# Tuning a nanobody against a cupin domain

The starting design is a 117-residue nanobody modelled against a cupin domain-containing protein from Actinomycetes. Every complex described here is a computed model, and every binding outcome is a prediction drawn from such models, not a measurement.

Target sequence: MRIAPGEKVAEHDHPYSEEFIFLASGELRVDLDGEPVSLSAEQSLLVPRNVRHRLTNVGETEALAVFQLSPLAPRPELGHEDTEEGP

Starting nanobody: EVQLVESGGGLVQPGGSLRLSCVGSGRFLIDYSVGWYRQAPGQEPEFLARIYSGGRTKYADSVKGRFTISRDLAKSTVYLQMDYLKPEDTAVYYCNARGVFDDDEAWGQGTQVTVSS

Here is the predicted structure of the unmutated complex.
């Protein structure tokens, strides 16, 4: 996944899966249940099941992140829940 | 970019019902939250309802109890069921899709709803 400077991945969780995130390049802020964590190039993060997370590219270059979910949800539509509250 | 088409608008008498449809392309209902808005001439757009990826819903207080948002994943369609319509519900109704995993956003062309005797 490529995330442009200033772009974000909306807050969501995974009801069935843990998520492994590896940042190949760039700088991300990851909010985990509202608590900010910095993720720099060549670092990784494990997001437990049902933990809400939002990713923001806080760098000046494109961020390249690799994601792995395990186990998979039974169907694609159950793979994540959008938890943003805006209209 | 995701493409959206609204349909189902028309003329209805006060107290009547309409169901609006919003059909989207690609991974519309998996990777997008989808909302309904309306705008009457000379007024600012008003949020009505949103269905988030995963199925959770939110309603504006002004339409709660009268409007119901729902979806059919197989048809890639979001619906707005509007009951007990009043003349003040007269507006152009817009479907909006907002990406979960990127900043993609799209609006439909709008569908006219007119509530009049």
């Amino acid at each position: 996944m490529r995330i442009a400077p200033g772009e974000k991945v909306a807050e969501h969780d995974h009801p069935y899966s843990e998520e492994f995130i590896f940042l190949a390049s760039g700088e991300l802020r990851v909010d985990l249940d509202g608590e900010p964590v910095s993720l720099s190039a060549e670092q990784s993060l494990l997001v437990p099941r049902n933990v809400r997370h939002r990713l923001t590219n806080v760098g000046e270059t494109e961020a390249l992140a690799v994601f792995q979910l395990s186990p998979l949800a039974p169907r694609p539509e159950l793979g994540h829940e959008d938890t943003e509250e805006g209209p | 970019e995701v493409q959206l088409v609204e349909s189902g608008g028309g003329l209805v008498q006060p107290g009547g019902s309409l169901r609006l449809s919003c059909v989207g392309s690609g991974r519309f209902l998996i990777d997008y939250s989808v909302g309904w808005y309306r705008q009457a001439p000379g007024q600012e757009p008003e949020f009505l309802a949103r269905i988030y990826s995963g199925g959770r819903t939110k309603y504006a207080d002004s339409v709660k109890g009268r409007f119901t948002i729902s979806r059919d994943l197989a048809k890639s369609t979001v619906y707005l069921q509007m009951d007990y319509l009043k003349p003040e519900d007269t507006a152009v109704y817009y479907c909006n899709a907002r990406g979960v995993f990127d900043d993609d956003e799209a609006w439909g062309q709008g569908t006219q709803v007119t509530v009049s005797s």

Residues are numbered sequentially along each chain, not by an antibody scheme. The nanobody's CDR2 lies along an acidic target loop running from H80 to P87, while framework residues gather around P87. CDR1 rests against the target's helical E77. CDR3 reaches the target's strand residues M1, E7 and V9 and also touches the loop. Each step makes a mutation in the incumbent, the best design so far.

## CDR3 and CDR1 at the strands and helix

Step 1 makes F101I in CDR3, and predicted binding is much weaker. F101 nestles among the target's M1, V9, H12 and H80, bridging the strands and the acidic loop. With isoleucine, the nanobody cannot be placed reliably. A smaller, branched side chain probably cannot cover the same surface as the flat ring, so the starting design remains the incumbent.

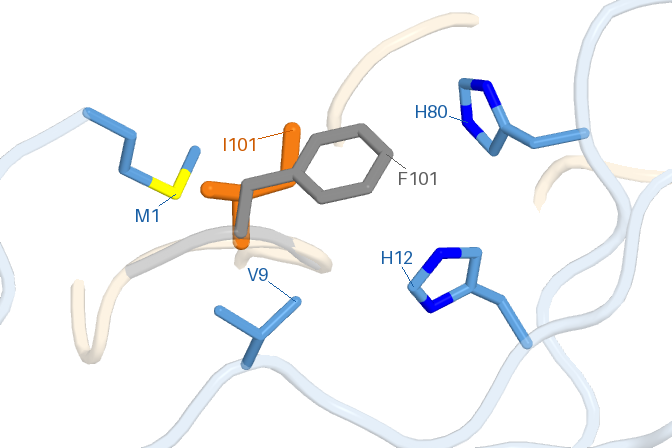
F101I beside target M1, V9, H12 and H80, with the old side chain in gray, the new one in orange and target residues in blue. In every panel, a dashed line is a polar contact in that particular model; the description keeps to bonds found in a majority of the models.

In step 2, the CDR1 mutation I30F lowers predicted affinity. I30 leans on the target's E77 and hydrogen-bonds through its backbone to H80. The variant's pose is uncertain, but a bulky ring may fit poorly against the helix. I30 stays.

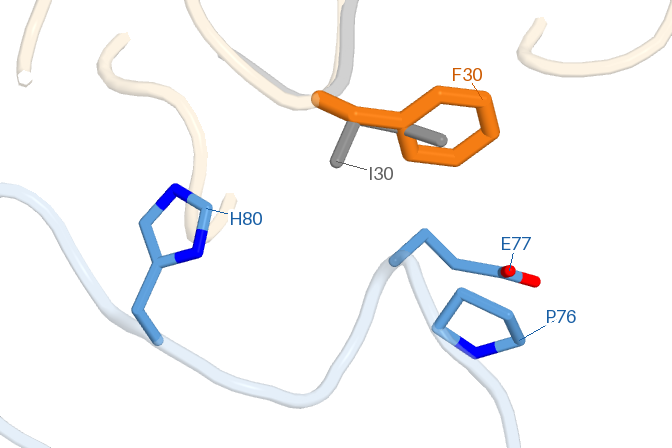
I30F with target P76, E77 and H80.

Step 3, D103Q in CDR3, is expected to help. The aspartate puts a negative charge close to the target's negatively charged E7. Neutral glutamine still lies against E7 and adds a hydrogen bond to the backbone of the target's K8. Both the relief of repulsion and the new bond plausibly contribute, and this variant becomes the incumbent.

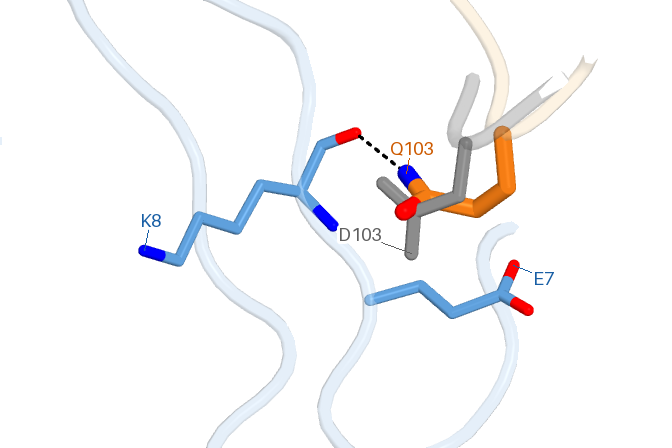
D103Q with target E7 and K8.

Predicted affinity is far lower with I30N in step 4. In the incumbent, I30 sits against both P76 and E77 of the target. Asparagine is similar in size but polar, and yields no dependable complex. Together with I30F, this suggests that the position needs a hydrophobic side chain of modest bulk. The mutation is dropped.

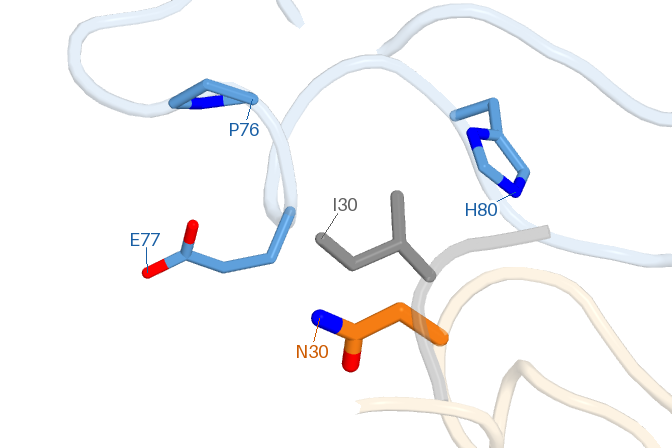
I30N with target P76, E77 and H80.

## Along the acidic loop

Step 5 introduces S53Y in CDR2 and is expected to hurt badly. S53 hydrogen-bonds to the target's H80 and D82 in the starting model, but in the incumbent it only grazes H80, E81 and D82. Light contact need not mean spare room: the tyrosine variant has no trustworthy pose, possibly because its ring crowds the loop. Serine is kept.

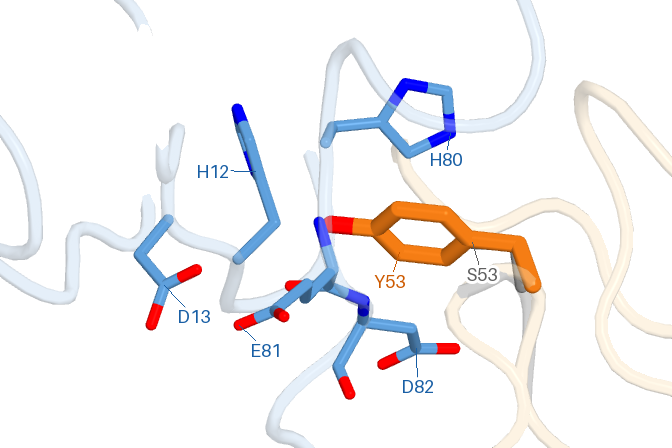
S53Y laid onto the incumbent's pose, with target H12, D13, H80, E81 and D82.

With S53K in step 6, predicted binding is far weaker. A positive charge might seem a good match for the target's nearby E81 and D82, yet no convincing arrangement emerges. Lysine's length may cost more than its charge can repay, and the incumbent stands.

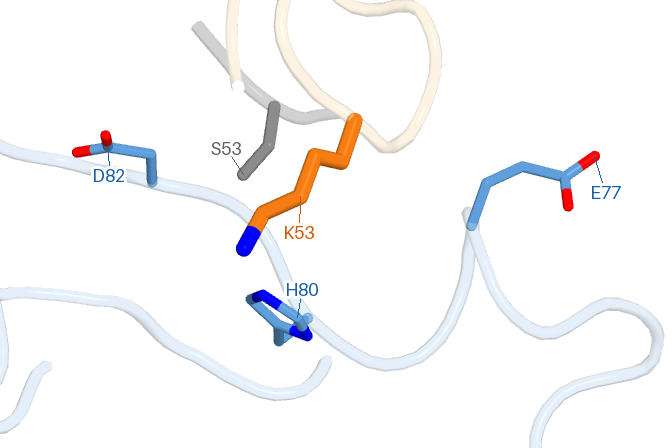
S53K with target E77, H80 and D82.

Step 7 makes R98T in CDR3, and predicted affinity is lower. R98 hydrogen-bonds to the backbone of the target's P87. Threonine is probably too short to reach it and also gives up a positive charge near an acidic loop, though the variant's model is too uncertain to confirm either explanation. R98 is retained.

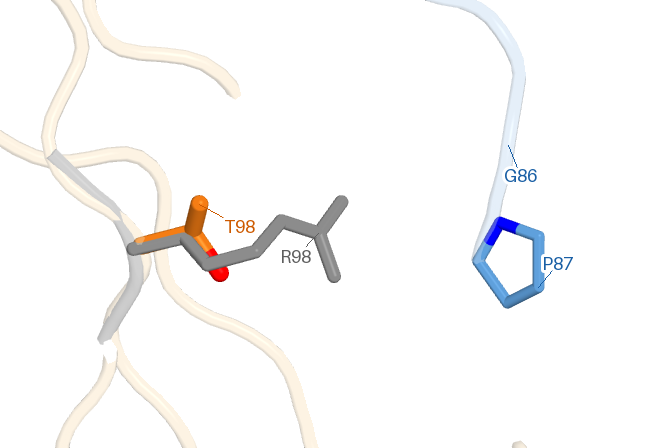
R98T laid onto the incumbent's pose, with target G86 and P87.

The CDR2 mutation K58H, in step 8, weakens predicted binding sharply. K58 stretches along the target's E85 and G86 and hydrogen-bonds to the E85 backbone. Histidine leaves the binding mode unresolved. Being shorter, stiffer and mostly uncharged, it is likely a poor stand-in for lysine here, and it is not carried forward.

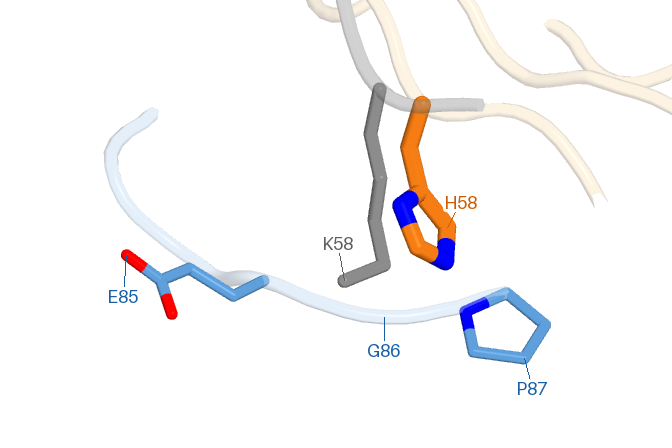
K58H with target E85, G86 and P87.

## CDR3 beside the strand

Step 9, Q103P, is expected to hurt. Proline only brushes the target's E7 and cannot make glutamine's hydrogen bond to the K8 backbone. Distant contacts shift too. The nanobody's S53 and G54 gain hydrogen bonds to the target, while I30 loses its bond to H80, R50 its contact with P87, and Y52 its contact with E84. The losses apparently outweigh the gains, and Q103 stays.

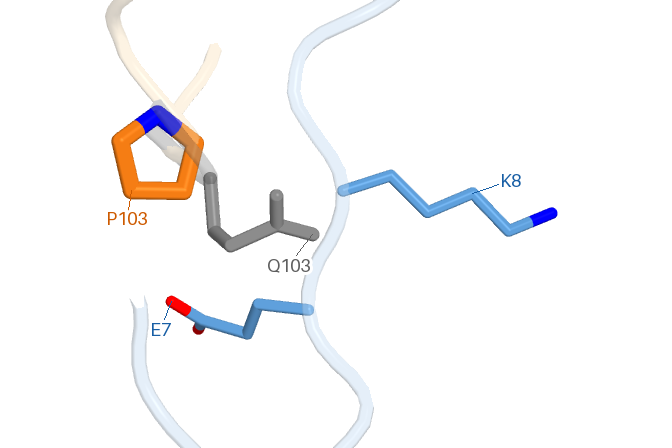
Q103P with target E7 and K8.

## CDR2 around the target's D82

In step 10, Y52D gives much lower predicted affinity. The nanobody's Y52 lies across the target's D82, E84 and E85 and hydrogen-bonds to the G86 backbone. Aspartate removes the ring and brings a negative charge to an acidic surface, either of which could explain why the variant cannot be positioned with confidence. The incumbent is unchanged.

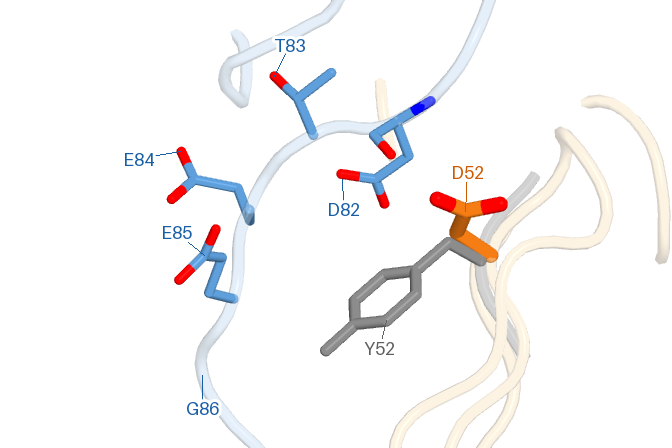
Y52D laid onto the incumbent's pose, with target D82, T83, E84, E85 and G86.

Predicted binding is much weaker with S53P in step 11. Serine's light touch on the loop gives way to an ill-defined complex. Proline restricts the backbone and has neither an amide hydrogen nor a hydroxyl, so it may keep CDR2 from pairing with the target. It is set aside.

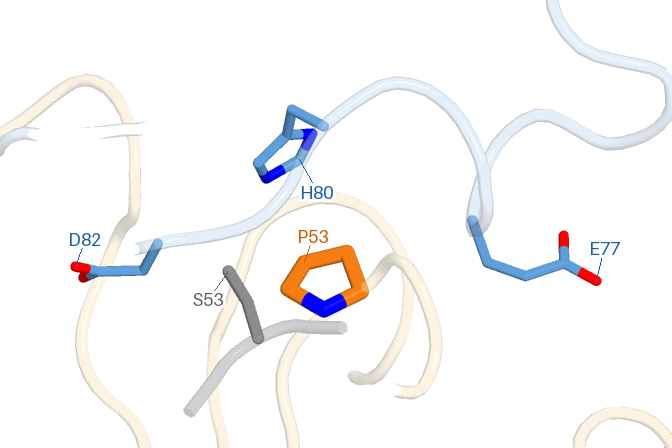
S53P with target E77, H80 and D82.

Step 12 tries S53R, which is expected to hurt severely. No reliable pose shows arginine reaching the acidic residues that serine skims. As with lysine and tyrosine, the likely trouble is too much side chain for the space, and the incumbent holds.

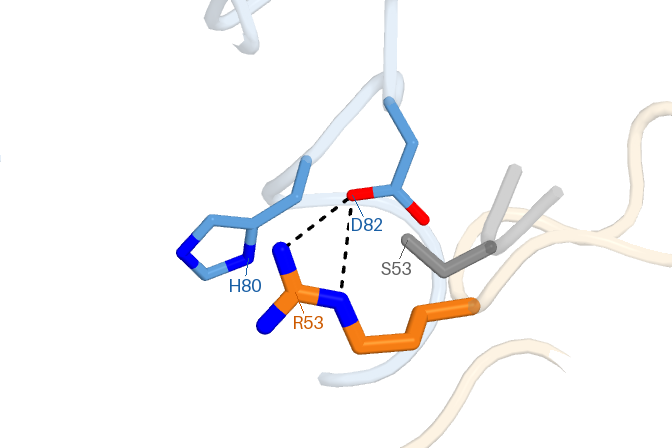
S53R with target H80 and D82.

Step 13 tries S53T, and predicted affinity is far higher. Where serine makes only glancing contact, threonine presses against the target's H80 and hydrogen-bonds to it. It also bonds to the D82 backbone through both its own backbone and its side chain. Threonine keeps the hydroxyl and adds a methyl group, which may fill a small gap and hold that hydroxyl in place. Although the nanobody's I30 loses its bond to H80 and Y52 its contact with E84, this variant becomes the incumbent, carrying S53T+D103Q.

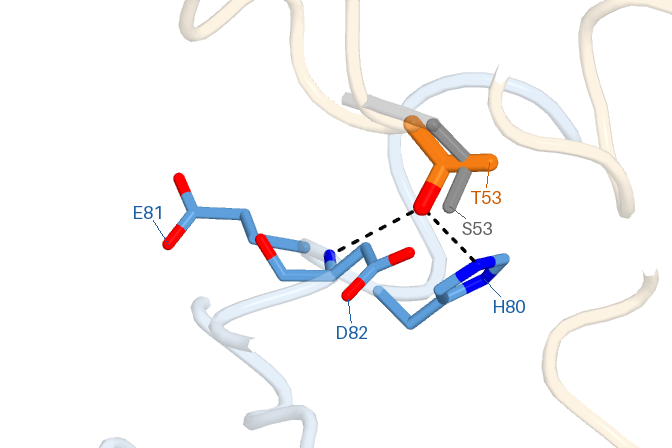
S53T with target H80, E81 and D82.

T53G, in step 14, makes predicted binding far weaker. Glycine removes the side chain that engages the target's H80 and D82, and the nanobody's placement becomes doubtful. Added backbone flexibility may compound the loss. Smallness alone does not seem to be enough, so T53 is kept.

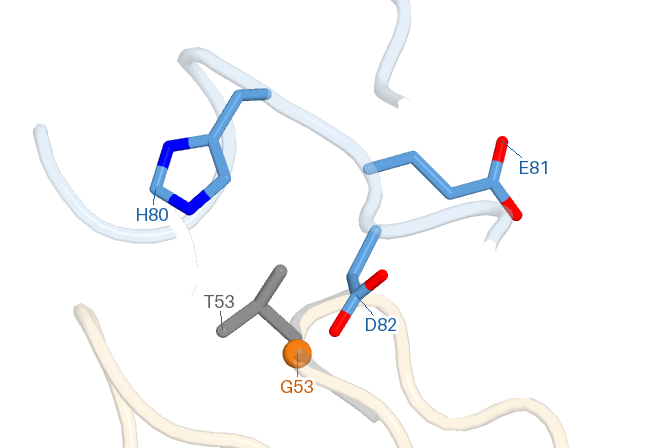
T53G with target H80, E81 and D82.

Step 15 makes Y52F, and predicted binding is stronger. Phenylalanine keeps the ring against the target's D82 but gives up the hydrogen bond to the G86 backbone, while the nanobody's K58 gains contact with the target's P87. These contacts do not fully explain the gain. Read alongside Y52D, the result suggests that the ring matters more than its hydroxyl. Y52F joins the incumbent.

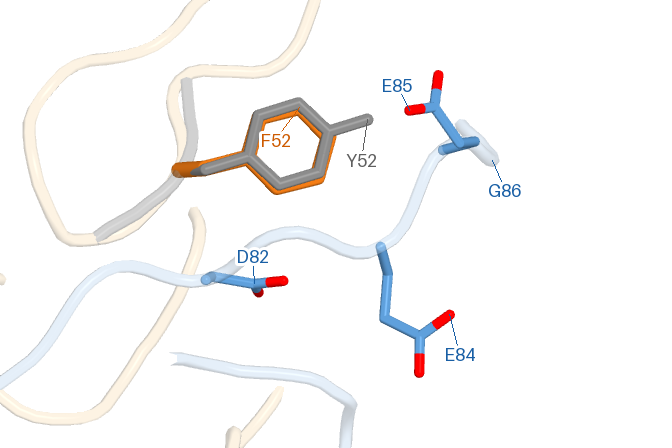
Y52F with target D82, E84, E85 and G86.

## CDR3 between the strands and the loop

In step 16, F101V lowers predicted affinity greatly. The incumbent's F101 still spans the target's M1, V9, H12 and H80, whereas valine gives no credible pose. Like isoleucine, it is hydrophobic but branched and smaller, which suggests that this site depends on the ring's breadth or aromatic character. F101 stays.

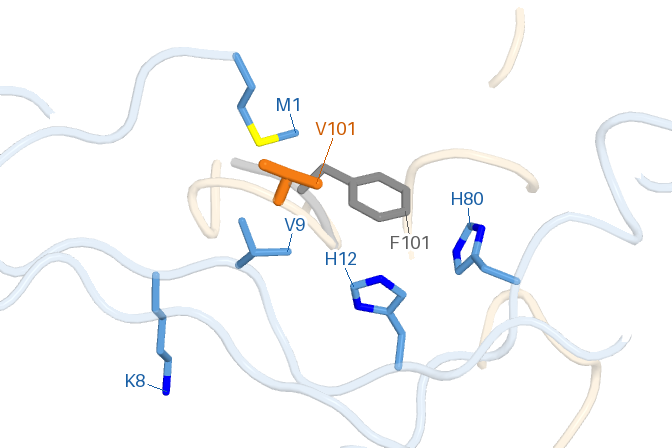
F101V laid onto the incumbent's pose, with target M1, K8, V9, H12 and H80.

## The whole interface

The best design is Y52F+S53T+D103Q. Its predicted binding is much stronger than that of the starting nanobody, and its interface is modelled with confidence.

Final nanobody: EVQLVESGGGLVQPGGSLRLSCVGSGRFLIDYSVGWYRQAPGQEPEFLARIFTGGRTKYADSVKGRFTISRDLAKSTVYLQMDYLKPEDTAVYYCNARGVFDQDEAWGQGTQVTVSS

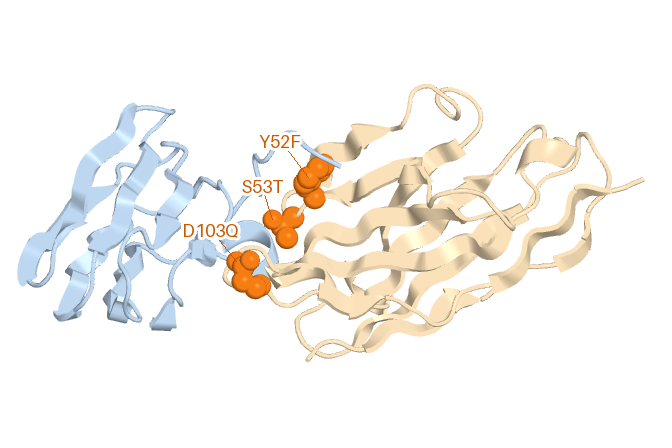
The whole final complex, with the target in pale blue, the nanobody in pale orange and the side chains that differ from the start as orange spheres.

The predictions favor a binder that grips the acidic loop largely by its backbone. At binder position 53 they favor threonine, small and able to hydrogen-bond to the target's H80 and D82. They favor aromatic rings at 52, against the target's D82, and at 101, among M1, V9, H12 and H80. Isoleucine suits position 30 beside the helix, and neutral glutamine suits 103 beside the target's E7 and K8. Long, basic side chains are preferred at 58 and 98, where they reach the end of the loop. The binder's F47, R50, R56, L73 and V100 also contact the target, but no step tests them.

The predictions disfavor negative charge at 52 or 103, shorter replacements at 58 or 98, branched aliphatic residues at 101, and bulky or polar ones at 30. They also argue against proline at 53 or 103, and against glycine or a large side chain at 53, even one whose charge complements the target.